Engineering an antibody Fv against a Micromonosporaceae protein

The target is a pyridoxamine 5'-phosphate oxidase N-terminal domain-containing protein from Micromonosporaceae. Its site runs from a strand through a charged loop into a helix and the loop beyond, mixing arginines with nonpolar side chains.

Target sequence: MRTGEQAIGAESDLCHVGHWLAEVQEATFRRARPATEGAYPPENRMSGPQLVAQLTSGRYGVLATSRTDGRPHAVPTGLVLHHRSVWLPVTGGAVRLANVAAHPWASVVMIEGDGPTHALVILEGPAVVDRPDQGVLRTARQEMSWASSWIRLSPEKVFSYAGSALRSA

Starting antibody: VH: EVQLVQSGAEVKKPGESLKISCKGSGYDFTEYDIGWVRQMPGKGLEWMGIIYPGVSTTRYSPSFQGQVTISADKSISTAYLQWSSLKASDTAMYYCARVDPWYLNMEFWGQGTLVTVSS VL: DIQMTQSPSSLSASVGDRVTITCRASQSIYDDVNWYQQKPGKAPKLLIYAASKLQSGVPSRFSGSGSGTDFTLTISSLQPEDFATYYCQQDDRTPYTFGQGTKVEVK

In silico complex, binder last:
């Protein structure tokens, strides 16, 4: 439908991102060890739309990075989903900037609820310190204006779990 | 007061190298980015590229990728535009501008550096 | 890459006229458009950012509108100092391309 394409374009962009995230998740589980695969039954894995909904919810996650000596570092983080990346706002001078510069890999975990309402998303991939474009900045202006630096995570692995109350989507 | 002061006009011959400068003052140089814009005689504005001095990242317009080098020295709050081998078609006015980190507009511009390349 | 097409490329107008300049993006860029004024021998001057936000110190006769692909700069009552060339620019994603310019001339 060509009428309304401009208004639908932003929705279509998220639809493409959702399809891509679902493909990354499928590939992730194709290569996963049996024990890992068993912990995430196929019927509990989130769809592309569910993954997008979680990643655009405005809720905090946890960003994990590696210190220079390999010790883990984990902090609460906001995030902005944009195209095939997740952007993480950072205060200047933060340890996670140095960690990513030295070890360009990160994990983001979003987790909430319990039992039937349990929702979990894990993203893992290459991470760099970078400058965002307007797609990120428009989203971030109101609630992340304190950020003076950004980490861009490019998901290469996606794991998810949705409890029975959430699977009807 | 925010100011961007560019190096002076240059008259060069084809094949010569050139490095022009843009010095920022009145603000924290690493908190804002610097964009470069070309304007050929009688023509419009062309976005050349941008440097993010705080993270030392540079992005170029495809038309200028490999044709110029954008760099910065944050210890002296200065951005640079550099050619290894000038062509007559490089004759133009070159502007630097400070890029807002949130709205990406360019409120503050240098005065321009006129580069003339003739044999 | 996003192309920005301005229309018209030039126009003739008299003091007091309402002037409208349009800019079309080759793809949706939300409201990520800036408008600049440039007079001969001078650096460009920012007038409008985010499609419709008036830059500090710019007279209220300048206004911007539009979203998506179609954008407009309006001068409600042209003044003698408004004879200049006007450029739109998208800043949605690099390269942050300019339109080709619109020269506003004395009729």
């Amino acid at each position: 439908m060509r009428t309304g394409e401009q208004a639908i374009g932003a929705e279509s962009d998220l639809c493409h991102v959702g399809h891509w995230l679902a493909e990354v998740q499928e590939a992730t589980f194709r290569r996963a060890r049996p024990a890992t695969e068993g912990a995430y039954p196929p019927e509990n894995r989130m769809s592309g739309p569910q993954l997008v909904a979680q990643l655009t919810s405005g809720r905090y996650g946890v960003l994990a990075t590696s210190r220079t000596d390999g010790r883990p570092h984990a902090v609460p983080t906001g995030l902005v989903l944009h195209h095939r990346s997740v952007w993480l706002p950072v205060t200047g001078g933060a340890v996670r900037l140095a960690n990513v510069a030295a070890h360009p890999w990160a994990s983001v975990v979003m987790i909430e609820g319990d039992g039937p309402t349990h929702a979990l998303v894990i993203l893992e991939g290459p991470a760099v310190v970078d400058r965002p474009d307007q797609g990120v900045l428009r989203t971030a202006r109101q609630e992340m204006s304190w950020a003076s630096s950004w980490i861009r995570l490019s998901p290469e692995k996606v794991f998810s779990y949705a409890g029975s109350a959430l699977r009807s989507a | 007061e925010v100011q961007l002061v560019q190096s002076g006009a240059e008259v060069k011959k084809p094949g010569e190298s050139l490095k022009i400068s843009c010095k920022g003052s009145g603000y924290d140089f690493t908190e804002y980015d610097i964009g470069w814009v070309r304007q050929m005689p009688g023509k419009g504005l062309e976005w050349m590229g941008i440097i993010y001095p705080g993270v030392s990242t540079t992005r170029y317009s495809p038309s200028f990728q490999g044709q110029v080098t954008i760099s910065a020295d944050k210890s002296i709050s200065t951005a640079y535009l550099q050619w290894s081998s000038l062509k007559a078609s490089d004759t133009a006015m070159y502007y630097c501008a400070r890029v807002d980190p949130w709205y990406l507009n360019m409120e503050f511009w240098g005065q321009g550096t006129l580069v003339t390349v003739s044999s | 890459d996003i192309q920005m097409t301005q229309s018209p490329s030039s126009l003739s107008a008299s003091v007091g006229d309402r002037v409208t300049i349009t800019c079309r993006a080759s793809q949706s860029i939300y409201d990520d458009v800036n408008w600049y004024q440039q007079k001969p021998g001078k650096a460009p001057k920012l007038l409008i950012y985010a499609a419709s936000k008036l830059q500090s110190g710019v007279p209220s006769r300048f206004s911007g509108s539009g979203s998506g692909t179609d954008f407009t700069l309006t001068i409600s009552s042209l003044q003698p100092e408004d004879f200049a060339t006007y450029y739109c620019q998208q800043d949605d994603r690099t390269p942050y391309t300019f339109g080709q310019g619109t020269k506003v001339e004395v009729k």

All structures and binding outcomes here come from a computer model's assessment of the interface, not from measurement. Residues are numbered sequentially along each chain, not by an antibody scheme. Antibody residues carry the label VH or VL, and unlabelled residues belong to the target.

In the starting design, the first lead, VH Trp102 in CDR-H3 lies against Leu137, Ala140, Arg141, Met144 and Ser145. VH Asp33 and VH Arg59 form salt bridges with Arg131 and Asp130, respectively, while VL Asp32 and VL Asp92 both pair with Arg138.

The first variant has leucine in place of VH Trp102 and tyrosine in place of VL Asp32 in CDR-L1. Predicted affinity falls. Leucine offers the helix less surface than tryptophan, and tyrosine cannot keep the salt bridge to Arg138. Either loss could matter, but the model finds no reliable placement for this antibody, so its new contacts are unknown.

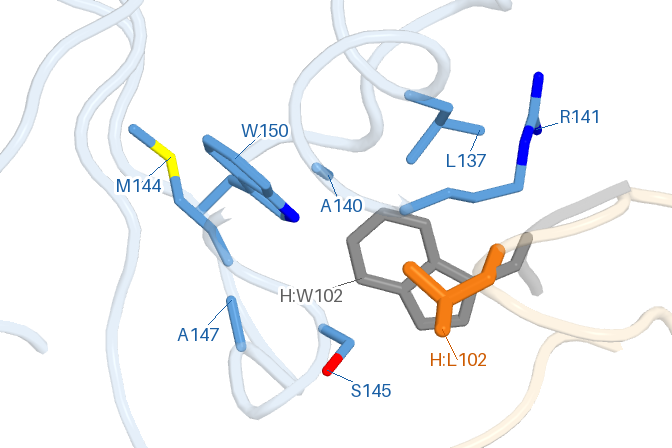
Leucine in place of VH Trp102 near Leu137, Arg141 and Met144, with the old side chain gray, the new one orange and target residues blue. Each close-up shows one of several predicted models, with close polar atoms joined by dashes; the text goes by what most predictions agree on, which may be fewer bonds.

With isoleucine in place of VL Tyr30 in CDR-L1, computed binding is about the same. The tyrosine touches Ala10 and Arg138, whereas isoleucine touches only Arg138, which suggests that the Ala10 contact adds little. The starting design remains the current lead.

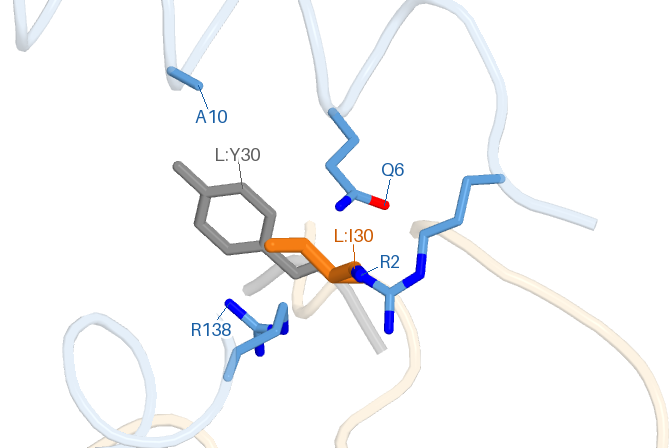
Isoleucine in place of VL Tyr30, with Ala10 and Arg138.

The next variant puts aspartate in place of VH Tyr103 in CDR-H3 and glutamate in place of VL Asp92 in CDR-L3, and predicted affinity rises. VH position 103 gives up its packing on Arg141 and a backbone hydrogen bond to Gln134, which it now only grazes. The longer VL Glu92 keeps the salt bridge to Arg138 and adds a hydrogen bond between its backbone and that of Gln134. That bond may help, although the replacements cannot be judged separately. Both enter the current lead.

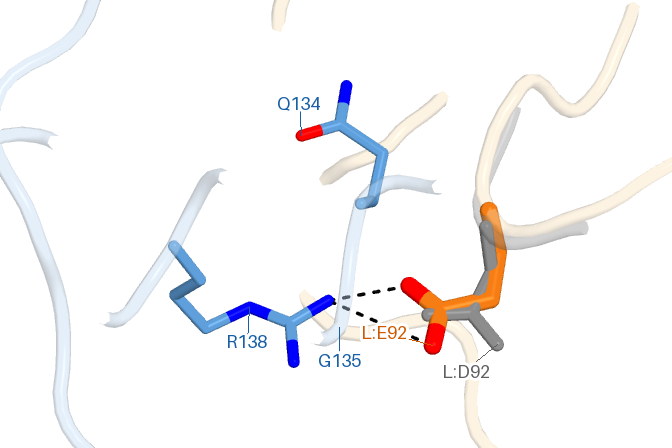
Glutamate in place of VL Asp92, with Gln134, Gly135 and Arg138.

A variant with glutamate in place of VL Tyr30 and isoleucine in place of the framework residue VL Tyr49 is expected to be a weaker binder. The glutamate still rests on Arg138 and even gains a salt bridge to it, while VL position 49 has no lasting target contact before or after. The contacts do not explain the decline, and the pair is dropped.

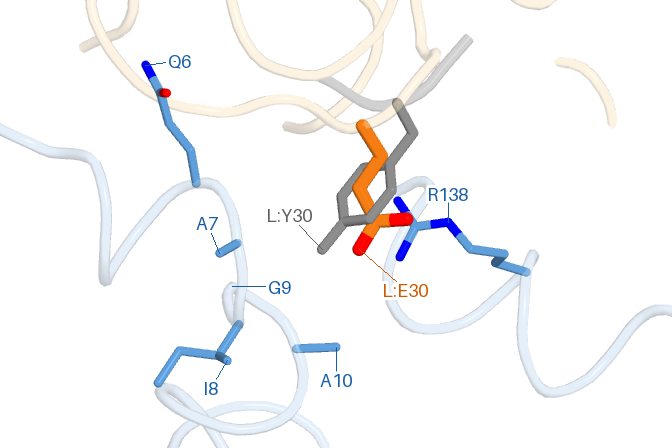
Glutamate in place of VL Tyr30, with Gln6 through Ala10 and Arg138.

With arginine in place of VL Tyr30 and isoleucine in place of VL Asp91 in CDR-L3, computed binding goes down sharply. In the current lead, these positions pack against Arg138 and hydrogen bond to Gln134, respectively. The new complex is too uncertain to read, but repulsion between arginines and a branched nonpolar group beside Gln134 are both plausible costs.

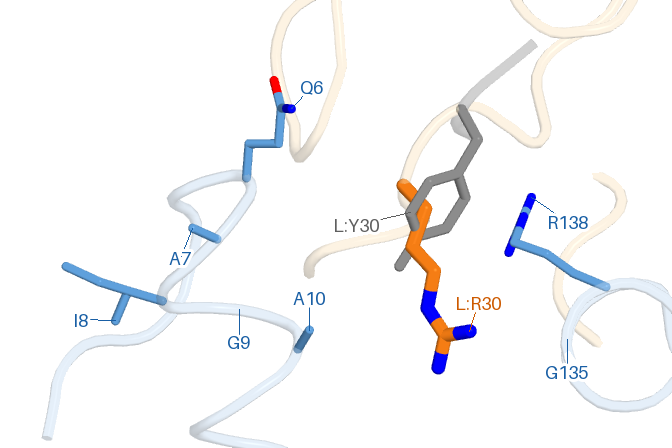
Arginine in place of VL Tyr30, with Ala10, Gly135 and Arg138.

Next come aspartate in place of VH Trp102 and threonine in place of VL Asp32. Predicted affinity decreases. The aspartate retains a backbone hydrogen bond to Arg141 but loses all the tryptophan's packing, which in the current lead extends to Trp150, along with a hydrogen bond to the Ala147 backbone. The threonine stays against Gln134 without the former hydrogen bond or the salt bridge to Arg138. A small acid probably suits the nonpolar patch poorly, though its share of the loss is not isolated.

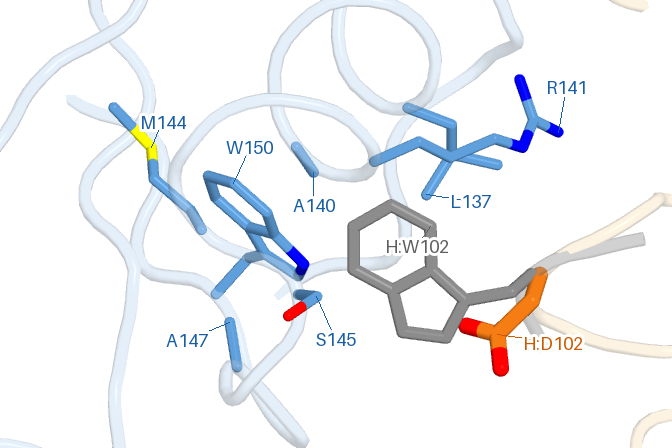
Aspartate in place of VH Trp102, with Leu137, Arg141, Met144 and Trp150.

When aspartate in place of VL Tyr30 is the only replacement, predicted affinity falls. Like glutamate before it, aspartate keeps contact with Arg138 and adds a salt bridge. One inference is that another acid gains too little to repay the cost of shedding water, since VL Asp32 and VL Glu92 already pair with this arginine. The tyrosine stays.

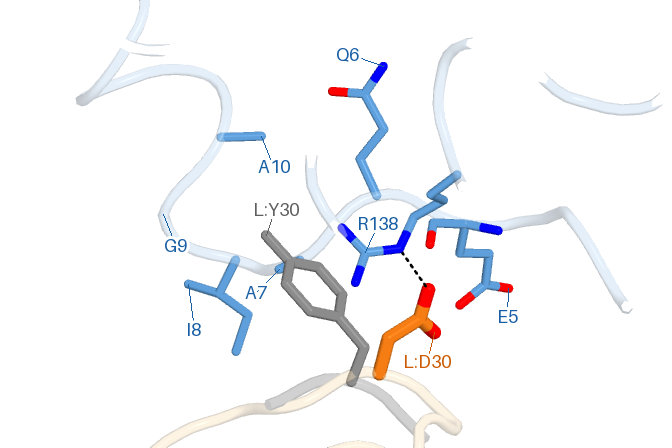
Aspartate in place of VL Tyr30, with Glu5 through Ala10 and Arg138.

Glutamine in place of VH Trp102, together with tyrosine in place of VL Ala50 in CDR-L2, is expected to give a much weaker binder. The alanine has no persistent target contact, and no dependable arrangement emerges for the variant. Loss of the tryptophan's broad packing is a likely cause, but the added bulk in VL may contribute.

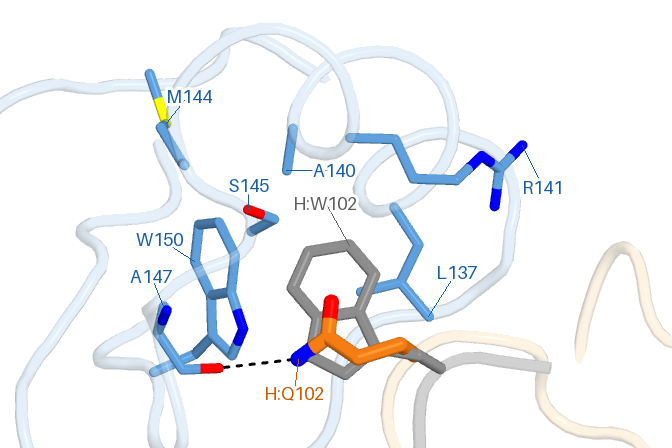
Glutamine in place of VH Trp102, with Leu137, Ala140, Arg141 and Met144.

With tyrosine in place of both VH Pro101 in CDR-H3 and VL Glu92, predicted affinity decreases steeply. The proline only brushes Arg131 and Leu137, whereas VH Tyr101 packs against Arg131 and Ser148 and makes hydrogen bonds with Arg131, Ala147 and Trp150. Elsewhere, VH Tyr52 reaches Asp130 and VH Asp103 pairs with Arg2. However, VH Trp102 loses Met144 and Trp150, and VL position 92 loses its bonds to Gln134 and Arg138. These losses apparently outweigh the new contacts, and the current lead stands.

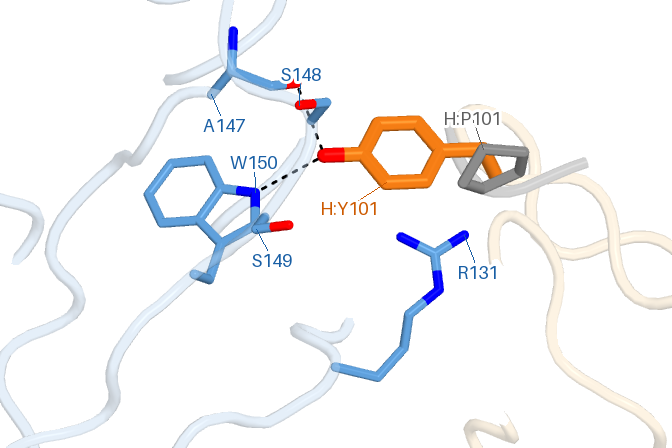
Tyrosine in place of VH Pro101, with Arg131, Ala147, Ser148 and Trp150.

Another variant carries valine in place of VH Pro101 and asparagine in place of VL Asp91, and computed binding goes down. Valine sits more fully against Arg131 than proline does, and VH Tyr52 gains contact with Asp130, but the asparagine does not keep the hydrogen bond to Gln134. Which replacement is responsible is unclear, and neither is kept.

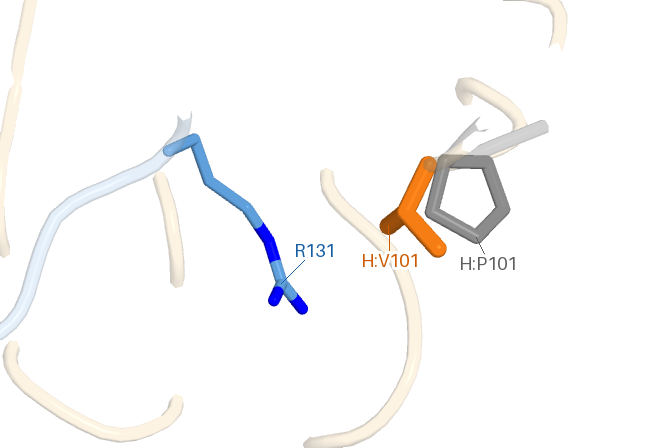
Valine in place of VH Pro101, with Arg131.

With phenylalanine in place of VH Gly54 in CDR-H2, predicted affinity increases. Glycine makes no sustained contact, whereas the ring lies against Leu97 on a helix and Val129 on a strand. The antibody also shifts, giving VH Glu31 a backbone hydrogen bond to Arg131 and bringing VH Tyr52 against Asp130. Burial of nonpolar surface probably underlies the gain, and this single replacement joins the current lead.

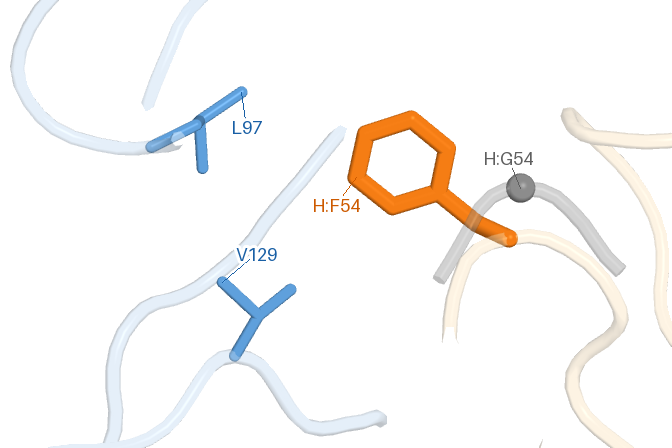
Phenylalanine in place of VH Gly54, with Leu97 and Val129.

Asparagine in place of the neighbouring VH Val55 leaves predicted affinity essentially unchanged. Packing against Val129 gives way to a hydrogen bond with its backbone, seemingly an even exchange. The current lead keeps valine.

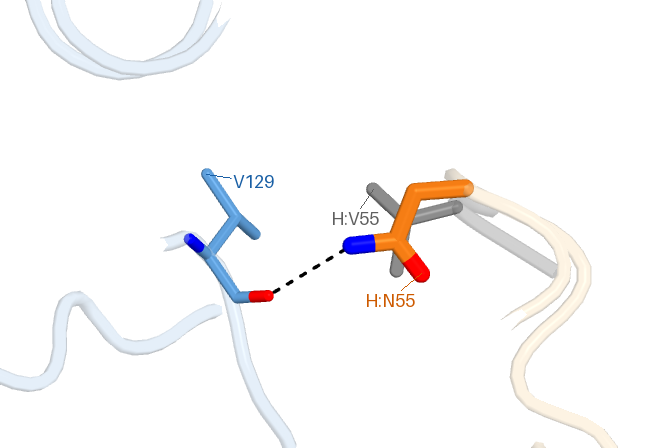
Asparagine in place of VH Val55, with Val129.

The following variant has asparagine in place of VH Tyr52 in CDR-H2 and arginine in place of VH Trp102. Predicted affinity falls by a wide margin. It removes the ring that covers Asp130 and Arg131 as well as the ring on the helix, and could bring a positive charge close to Arg141. These are only possible reasons, because the model cannot settle on a bound structure.

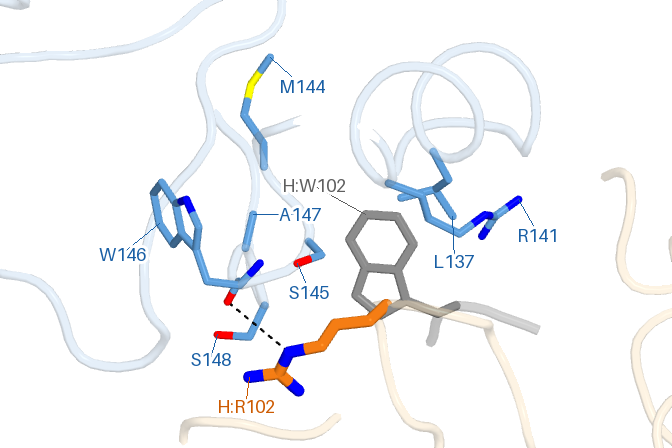
Arginine in place of VH Trp102, with Leu137, Arg141, Met144 and Ser145.

A variant with glutamate in place of VH Asp33 in CDR-H1 and asparagine in place of VH Pro101 is expected to be a stronger binder. The glutamate touches Arg131 without the former salt bridge, while the asparagine packs against Arg131 and forms a backbone hydrogen bond to it. VH Leu104 gains contact with Asp133, although VH Glu31 loses its bond to Arg131 and VH Trp102 loses Ala147 and Trp150. Removing proline frees a backbone amide and may let the loop fit better, but valine and tyrosine do that too, so the particular pair seems to matter. Both replacements are carried forward.

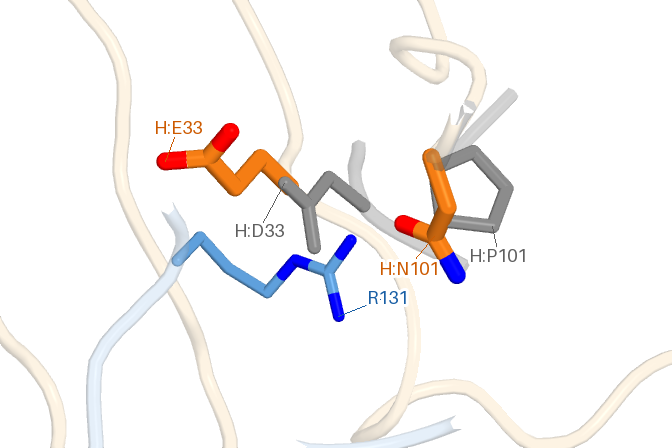
Asparagine in place of VH Pro101 and glutamate in place of VH Asp33, with Arg131.

With serine in place of VL Asp32 and glycine in place of VL Asp91, computed binding goes up. The smaller residues only skim the target, giving up the hydrogen bonds to Gln134 and a salt bridge to Arg138. In return, VH Trp102 and VL Glu92 gain backbone hydrogen bonds to Gln134, and VH Asp103 forms a salt bridge with Arg141. Thinning a crowded cluster of acids may let nearby loops settle against the helix. This variant becomes the current lead.

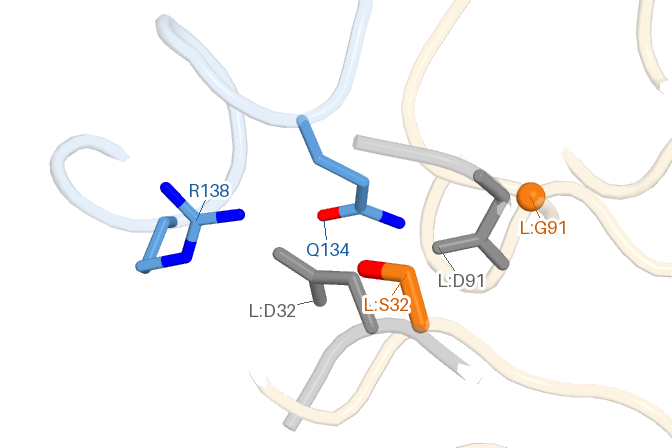
Serine in place of VL Asp32 and glycine in place of VL Asp91, with Gln134 and Arg138.

With phenylalanine in place of VL Tyr30 and aspartate in place of VL Glu92, computed binding holds roughly steady. The ring still lies on Arg138, and the shorter acid keeps both the salt bridge to it and the backbone bond to Gln134. The hydroxyl and the extra length appear dispensable, and the current lead is retained.

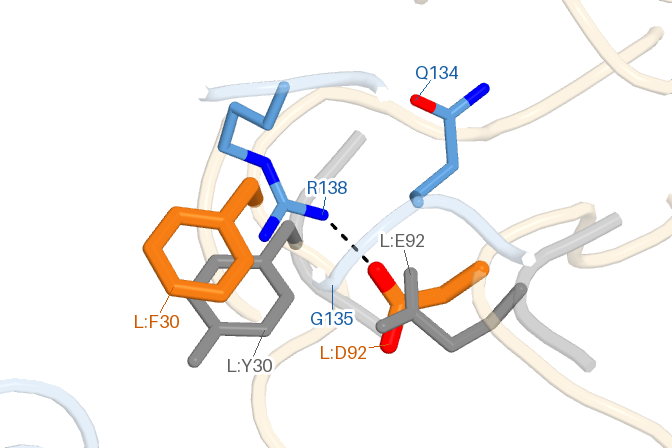
Aspartate in place of VL Glu92 and phenylalanine in place of VL Tyr30, with Gln134, Gly135 and Arg138.

The best design overall thus carries VH Glu33, VH Phe54, VH Asn101, VH Asp103, VL Ser32, VL Gly91 and VL Glu92. It is expected to be a much stronger binder than the starting antibody, and its interface is modelled with confidence.

Final antibody: VH: EVQLVQSGAEVKKPGESLKISCKGSGYDFTEYEIGWVRQMPGKGLEWMGIIYPFVSTTRYSPSFQGQVTISADKSISTAYLQWSSLKASDTAMYYCARVDNWDLNMEFWGQGTLVTVSS VL: DIQMTQSPSSLSASVGDRVTITCRASQSIYDSVNWYQQKPGKAPKLLIYAASKLQSGVPSRFSGSGSGTDFTLTISSLQPEDFATYYCQQGERTPYTFGQGTKVEVK

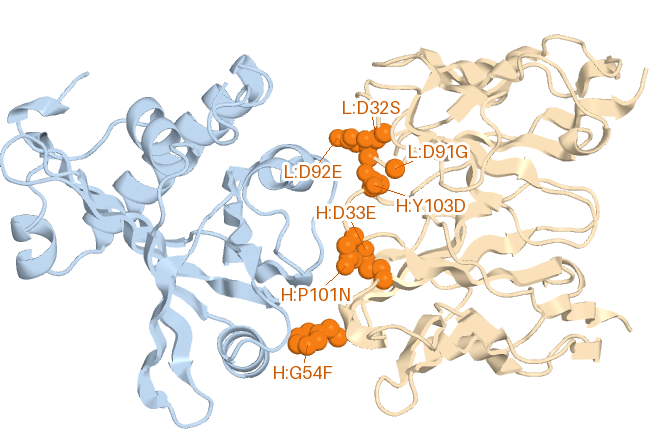
The final complex, with the target pale blue, the antibody pale orange and side chains that differ from the start as orange spheres.

Against this target, the predictions favor large aromatic side chains on the nonpolar patches: tryptophan at VH 102 against Leu137, Ala140 and Met144, and phenylalanine at VH 54 against Leu97 and Val129. Between them, the favored design covers Arg131 with VH Glu33, VH Tyr52 and VH Asn101, and the start of the helix with VH Leu104. Its charges are matched selectively, with VH Arg59 on Asp130, VH Asp103 on Arg141 and either acid at VL 92 on Arg138. Small residues at VL 32 and VL 91 are favored together, VL 30 accepts tyrosine, phenylalanine or isoleucine, and VH 55 accepts valine or asparagine.

The predictions argue against a charge at VL 30, even one that adds a salt bridge. They also disfavor replacing VH Trp102, placing tyrosine or valine at VH 101, and removing the acid at VL 92, although that evidence comes only from paired replacements.